The target is a helix-turn-helix transcriptional regulator from Arcobacteraceae.

Target sequence: MTSTLNDKKETPKYMRATQLVKHLGIGKSTLYYYIKENKIPKGKKISERVVVFEVAEVEKALFGEELSNG

Starting minibinder sequence: SRRRRAYRRFLRLRRRLRDYARRHGASHLLPRIDRIRDFFEEGKAGSPEALAWQFAVFDELMELEDYPSEEAVDMHEELLEIVEEANQ

Computed backbone of the complex, before any changes:
Amino acid sequence: MTSTLNDKKETPKYMRATQLVKHLGIGKSTLYYYIKENKIPKGKKISERVVVFEVAEVEKALFGEELSNG
Amino acid sequence: SRRRRAYRRFLRLRRRLRDYARRHGASHLLPRIDRIRDFFEEGKAGSPEALAWQFAVFDELMELEDYPSEEAVDMHEELLEIVEEANQ
Repeated sequence: MTSTLNDKKETPKYMRATQLVKHLGIGKSTLYYYIKENKIPKGKKISERVVVFEVAEVEKALFGEELSNG
Repeated sequence: SRRRRAYRRFLRLRRRLRDYARRHGASHLLPRIDRIRDFFEEGKAGSPEALAWQFAVFDELMELEDYPSEEAVDMHEELLEIVEEANQ
């Protein structure tokens, strides 16, 4: 790593499924399985073909407050 | 028996999965779909290896469309039910 730029990127408040699963380190099949099992809230449909997920709510559902507020 | 019924359900689902892959130009997935049958025949359906394999296959199937993969999600849910039935 030779970059001198500020590489800190804030986590987006919302993500599509492909970005979300990469962020969480899981697969898309796992994400949708958890949604069907009510372990993760289903995403917000903003058009016929676009669903976005609120990242904080997904993380809370999967990991609970113990991970974030220790 | 539940195991025998689950296997017959899987064979019907396998046809749906193969047709889905072909419709989306993903015939390269057919052998990987067929390996799920091998796990059933070996009595390993629901084992960690079998589950990892089927989740990987469904990761690929769910990437075949640009919008929600409702058909692929529904087929995966059915497979998980079949696996559960086979292990009862």

All structures and outcomes here are computed rather than measured, with each effect judged at the interface of a predicted complex.

What does p.Met62Tyr/p.Glu63Gln do in the binder's third helix? It is predicted to destabilize the complex, so the starting design remains the parent sequence. There, Met62 rests against target Lys28 and Ser29, and Glu63 forms a salt bridge with that lysine. The candidate cannot be placed reliably, and either the added bulk or the missing charge could be responsible.

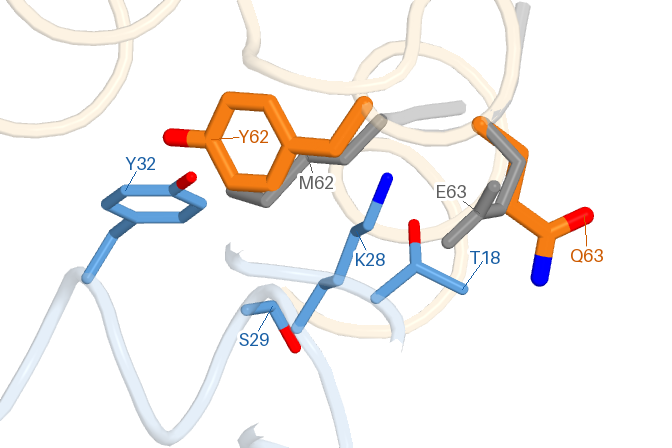
The p.Met62Tyr/p.Glu63Gln edits near target Thr18, Lys28, Ser29 and Tyr32, with old side chains gray, new ones orange and target residues blue. Only one of the repeated predictions is pictured each time, with dashes for its possible hydrogen bonds; some don't hold up in repeat predictions, and the text doesn't count them.

How does p.Phe58Val/p.Glu63Ala fare in the same helix? This candidate is less likely to bind, by the model, and is set aside. Binder Phe58 only grazes target Ser29, while alanine cannot keep the salt bridge from Glu63 to target Lys28. The new arrangement is uncertain. Both candidates so far remove the acid at position 63, which suggests that it matters, although neither isolates it.

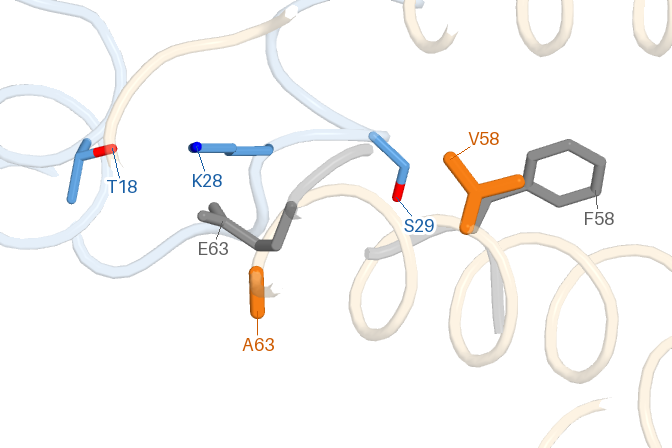
The p.Phe58Val/p.Glu63Ala edits with target Thr18, Lys28 and Ser29.

What follows from p.Tyr67Asp, in the loop between the binder's third and fourth helices? It brings a predicted gain and enters the parent sequence. Tyr67 hardly reaches target Arg49, whereas Asp67 forms a salt bridge with target Arg16. Binder Glu65 and Asp66 also gain backbone hydrogen bonds to target Lys28, and binder His76 settles against target Ser29. A small acid seems to suit this basic patch and may help seat the whole loop.

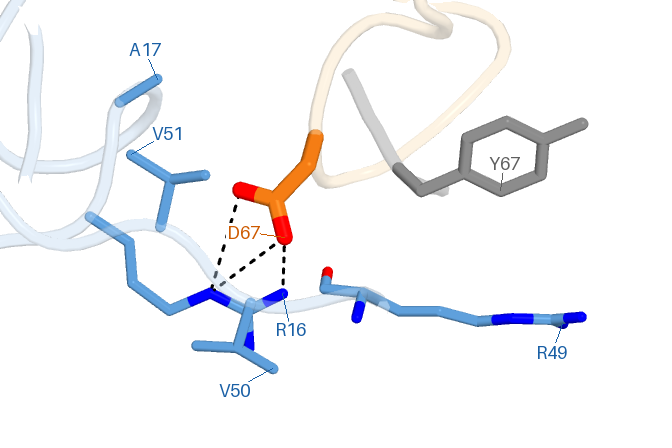
The p.Tyr67Asp edit among target Arg16, Ala17, Arg49, Val50 and Val51.

What happens with p.Leu64Asp/p.Glu77Gln? The result is a predicted loss, and neither edit is kept. Binder position 64, in the third helix, has no stable target contact before or after. In the fourth helix, Glu77 lies against target Lys36, while Gln77 hydrogen-bonds to target Glu37 instead. Binder Asp66 even gains hydrogen bonds to target Thr18, so the contacts do not readily explain the loss.

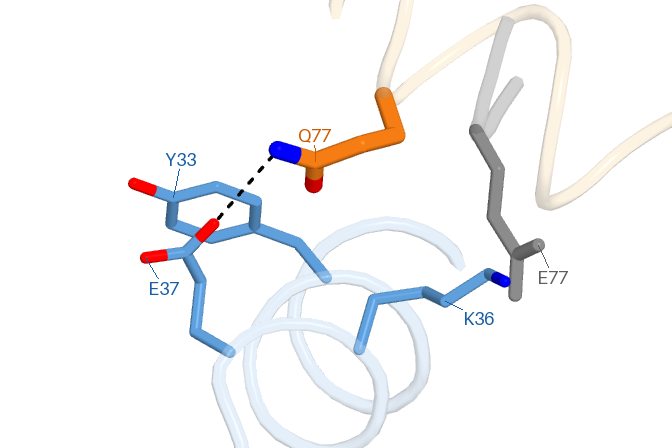
The p.Glu77Gln edit beside target Tyr33, Lys36 and Glu37.

How does the third helix take p.Phe55Tyr/p.Asp59Glu? The pair is predicted to destabilize the complex greatly. In the parent sequence, Phe55 lies against target Ser29, Thr30 and Tyr33 and makes a backbone hydrogen bond to Ser29. Binder Asp59 touches target Gly27 and hydrogen-bonds to the Ser29 side chain and the backbone of Lys28 and Ser29. Such a close fit may leave little room for longer side chains, but the candidate's placement is unresolved and neither edit can be singled out.

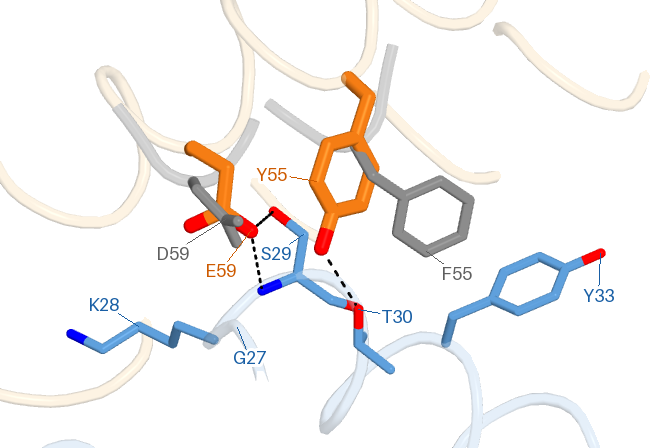
The p.Phe55Tyr/p.Asp59Glu edits with target Gly27, Lys28, Ser29, Thr30 and Tyr33.

What about p.Phe55Ile alone? By the model, the candidate is less likely to bind, and it has no dependable position on the target. Isoleucine is still hydrophobic, but its branched shape probably cannot reproduce the fit of the flat ring against target Ser29, Thr30 and Tyr33. Phe55 stays.

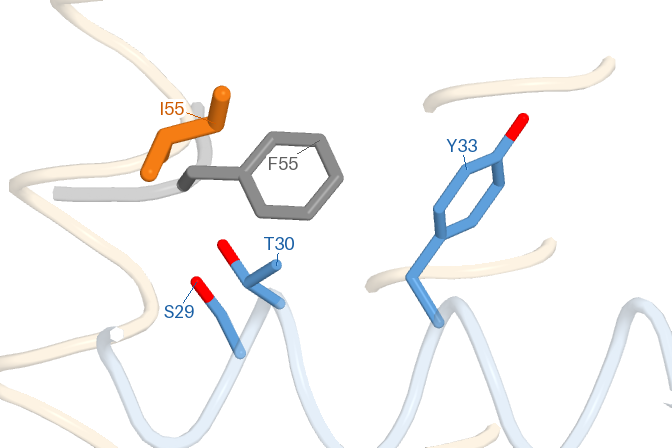
The p.Phe55Ile edit beside target Ser29, Thr30 and Tyr33.

What comes of lengthening a loop acid with p.Asp67Glu? The prediction is essentially unchanged, and the parent sequence keeps Asp67. Its salt bridge with target Arg16 gives way to contact between Glu67 and target Val51. One interaction may offset the other, so that particular salt bridge does not appear indispensable.

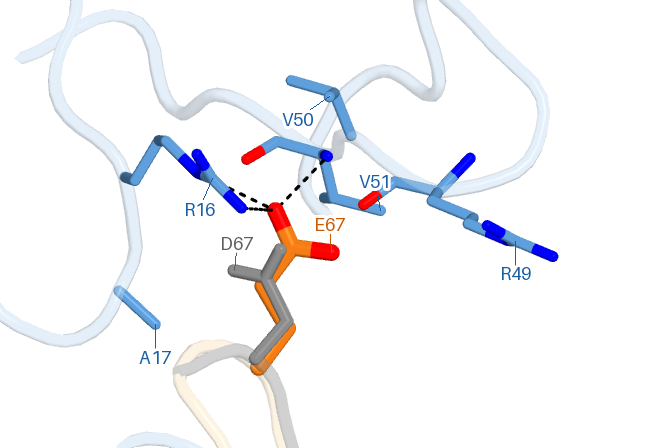
The p.Asp67Glu edit near target Arg16, Arg49 and Val51.

What is the effect of adding a hydroxyl with p.Phe58Tyr? It is a predicted loss, so Phe58 remains. The original ring only brushes target Ser29, and the candidate yields no trustworthy arrangement, leaving the result unexplained by contacts. One possibility is that phenylalanine supports the binder's own fold.

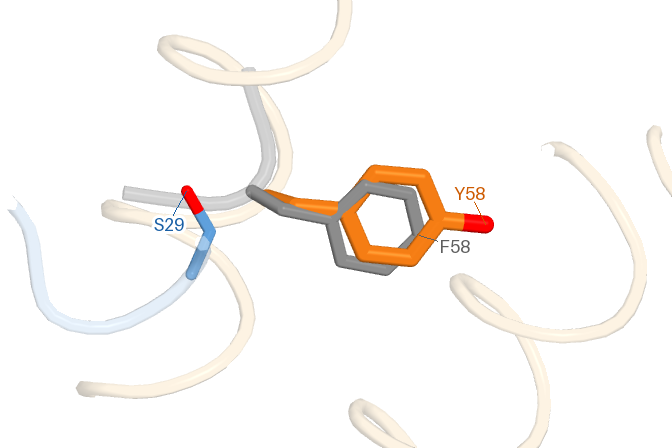
The p.Phe58Tyr edit with target Ser29.

How does the loop respond to p.Pro68Trp? This edit is predicted to destabilize the complex and is dropped. In the current parent sequence, Pro68 nestles against target Lys28 and Tyr32. Where tryptophan would sit is unclear, but it is much larger and lacks proline's restraint on the backbone, so it may disturb either the fit or the shape of the loop.

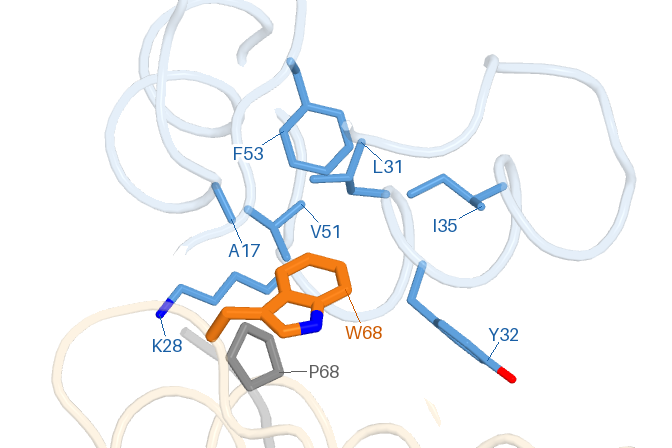
The p.Pro68Trp edit among target residues including Ala17, Lys28, Tyr32 and Ile35.

What does trimming a side chain with p.Asp59Ala do? It causes a large predicted loss, with no reliable placement of the binder. Alanine has no carboxylate to accept hydrogen bonds from target Lys28 and Ser29. These residues begin a target helix, where exposed backbone NH groups generally welcome a negative charge, so binder Asp59 probably acts as an anchor.

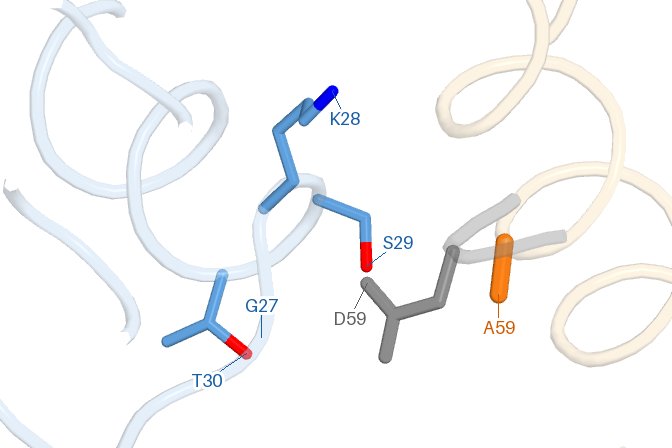
The p.Asp59Ala edit with target Gly27, Lys28, Ser29 and Thr30.

And a larger residue at that position, p.Asp59Tyr? This candidate is far less likely to bind, by the model, and its contacts cannot be assigned. Tyrosine can form hydrogen bonds, but it is neutral and presumably too bulky to sit beside target Gly27. Together with the alanine candidate and the pair containing glutamate, this points to a need for both the charge and the short reach of Asp59, which is retained.

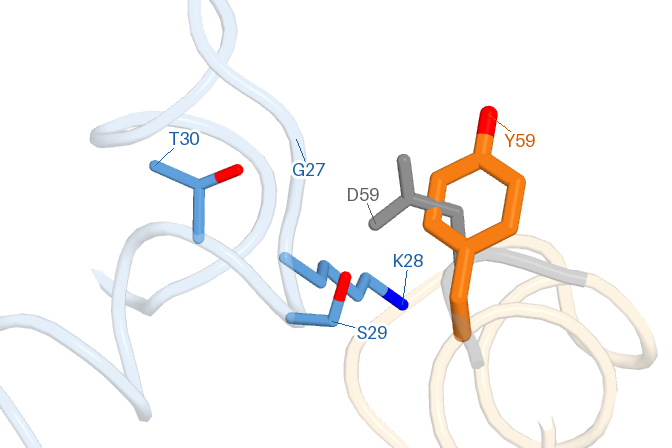
The p.Asp59Tyr edit near target Gly27, Lys28, Ser29 and Thr30.

How does a larger ring system fare in p.Phe55Trp? The model gives a predicted loss and leaves the binder's position in doubt. Tryptophan may be too wide for the surface formed by target Ser29, Thr30 and Tyr33. Since isoleucine also falls short, neither hydrophobicity nor aromaticity seems sufficient, and the parent sequence keeps phenylalanine.

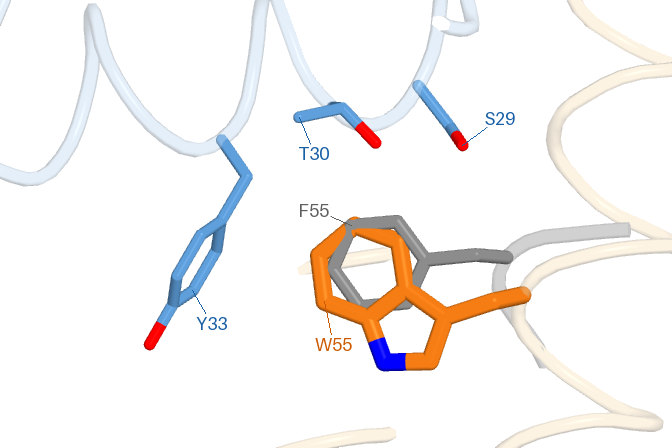
The p.Phe55Trp edit with target Ser29, Thr30 and Tyr33.

What results from p.Asp19Arg/p.Glu63Asp? The pair is predicted to stabilize the complex greatly, and both edits are carried forward. In the parent sequence, Glu63 by now only skims target Lys28, whereas Asp63 lies against it and forms a salt bridge. Binder position 19, in the first helix, makes no lasting target contact with either side chain. The salt bridge is the visible explanation, but Arg19 could act through the binder's fold or overall charge, so the credit belongs to the pair.

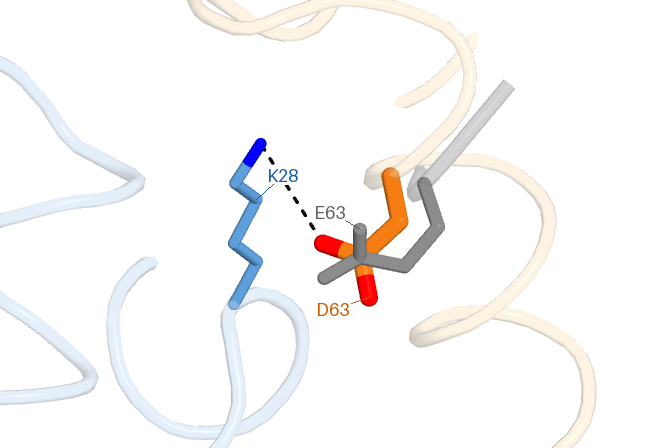
The p.Glu63Asp edit beside target Lys28.

What does p.Glu77Tyr do in the fourth helix? The candidate is more likely to bind, by the model, and becomes the parent sequence. Tyr77 keeps the contact that glutamate makes with target Lys36, while also leaning on target Tyr32 and hydrogen-bonding to its backbone. Elsewhere, binder Glu70 gains a salt bridge with target Lys45, binder His76 a hydrogen bond to the backbone of target Ser29, and binder Leu80 contact with target Lys36. The ring and its hydroxyl may draw this helix into a closer fit.

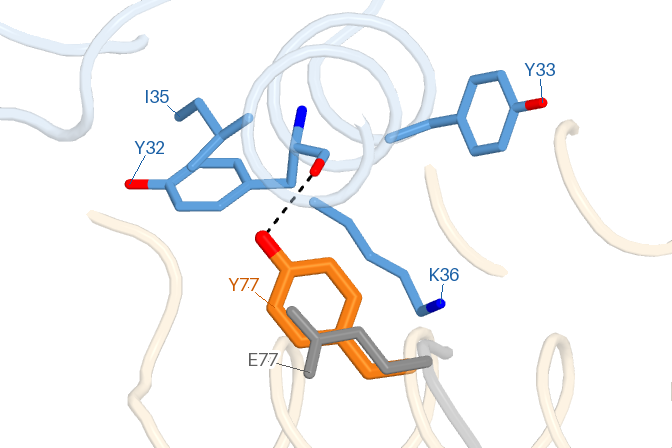
The p.Glu77Tyr edit among target Tyr32, Tyr33, Ile35 and Lys36.

What about the same exchange one turn along, p.Glu81Tyr? It makes no appreciable predicted difference and is not kept. Tyr81 rests on target Lys36, which Glu81 scarcely reaches. Binder Tyr77 and Leu80 already touch that lysine, so further contact may have little to offer.

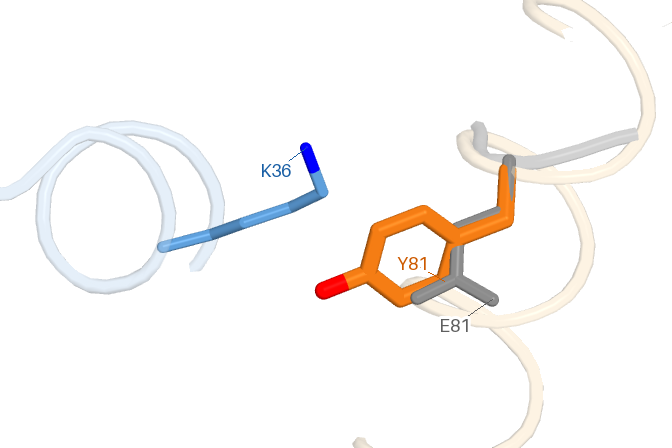
The p.Glu81Tyr edit beside target Lys36.

How does p.Tyr77Arg compare? It produces a large predicted loss, and Tyr77 stays. Arg77 still touches target Lys36 but gives up both the packing and the hydrogen bond with target Tyr32. Binder Met62 also parts from target Tyr32, binder Pro68 from target Ala17, and binder Glu70 from target Lys45. Removing the ring while placing a positive charge beside a lysine plausibly loosens the wider interface.

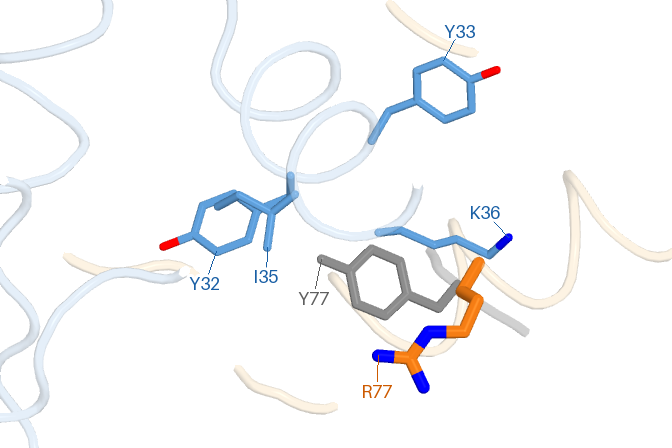
The p.Tyr77Arg edit with target Tyr32, Tyr33, Ile35 and Lys36.

What happens with p.Arg14Tyr/p.His76Phe? The candidate is about as likely to bind as the parent sequence, by the model, and neither edit is adopted. Binder position 14, in the first helix, has no consistent target contact in either form. Phe76 extends its packing from target Ser29 to Tyr32 and Tyr33, but lacks histidine's hydrogen bond to the Ser29 backbone, and binder Pro68 loses touch with target Ala17. These changes may cancel.

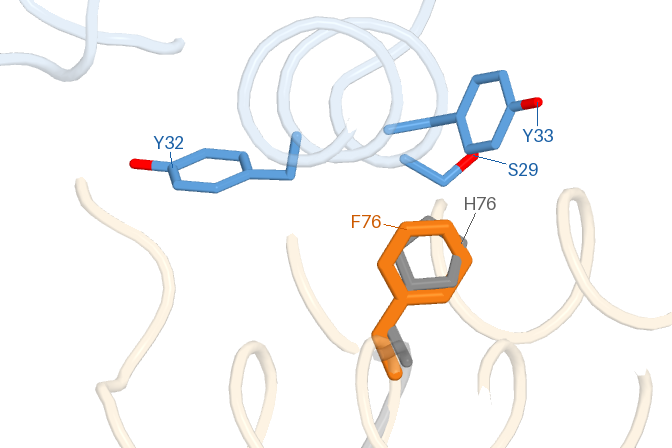
The p.His76Phe edit near target Ser29, Tyr32 and Tyr33.

What does p.Asp66Glu change in the loop? Predicted binding stays about level, so Asp66 remains. Both residues make backbone hydrogen bonds to target Thr18 and Lys28, and Glu66 adds contact with target Arg16. This binder position seems to work mainly through its backbone, which either acid supplies.

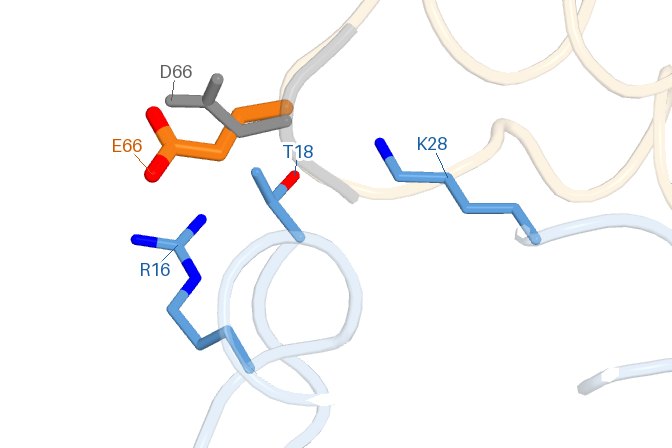
The p.Asp66Glu edit with target Arg16, Thr18 and Lys28.

The best design overall carries p.Asp19Arg/p.Glu63Asp/p.Tyr67Asp/p.Glu77Tyr. By the model, it is far more likely to bind than the starting design, and its interface is predicted with confidence.

Final sequence: SRRRRAYRRFLRLRRRLRRYARRHGASHLLPRIDRIRDFFEEGKAGSPEALAWQFAVFDELMDLEDDPSEEAVDMHYELLEIVEEANQ

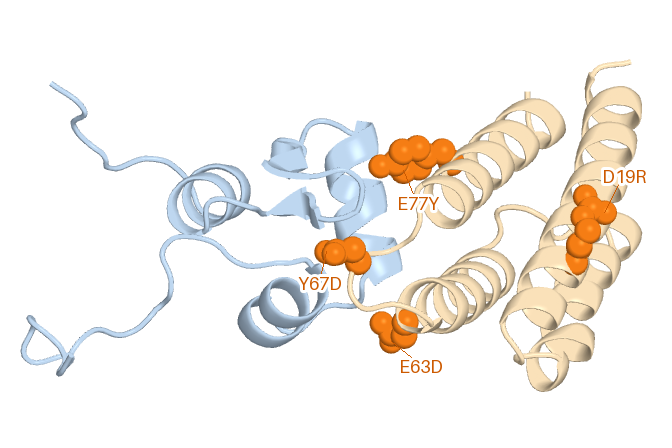
The whole final complex, with the target pale blue, the binder pale orange and side chains that differ from the start as orange spheres.

The predictions favor a binder that combines short acids with well-fitted rings around the target helix beginning at Lys28. In the binder's third helix, they favor Asp59 at the start of that target helix, Phe55 against target Ser29, Thr30 and Tyr33, and Met62 and Asp63 beside target Lys28, although Asp63 is assessed only together with binder Arg19. In the binder's loop, they favor either acid at positions 66 and 67 and a compact proline at 68. In the fourth helix, they favor Tyr77 across target Tyr32 and Lys36, with supporting contacts from binder Glu70, Val73, His76 and Leu80.

The predictions weigh most heavily against replacing binder Asp59 or putting arginine at position 77. They also discourage reshaping binder Phe55, Phe58 or Pro68, and they show no clear reward for extra packing alone at positions 66 or 81.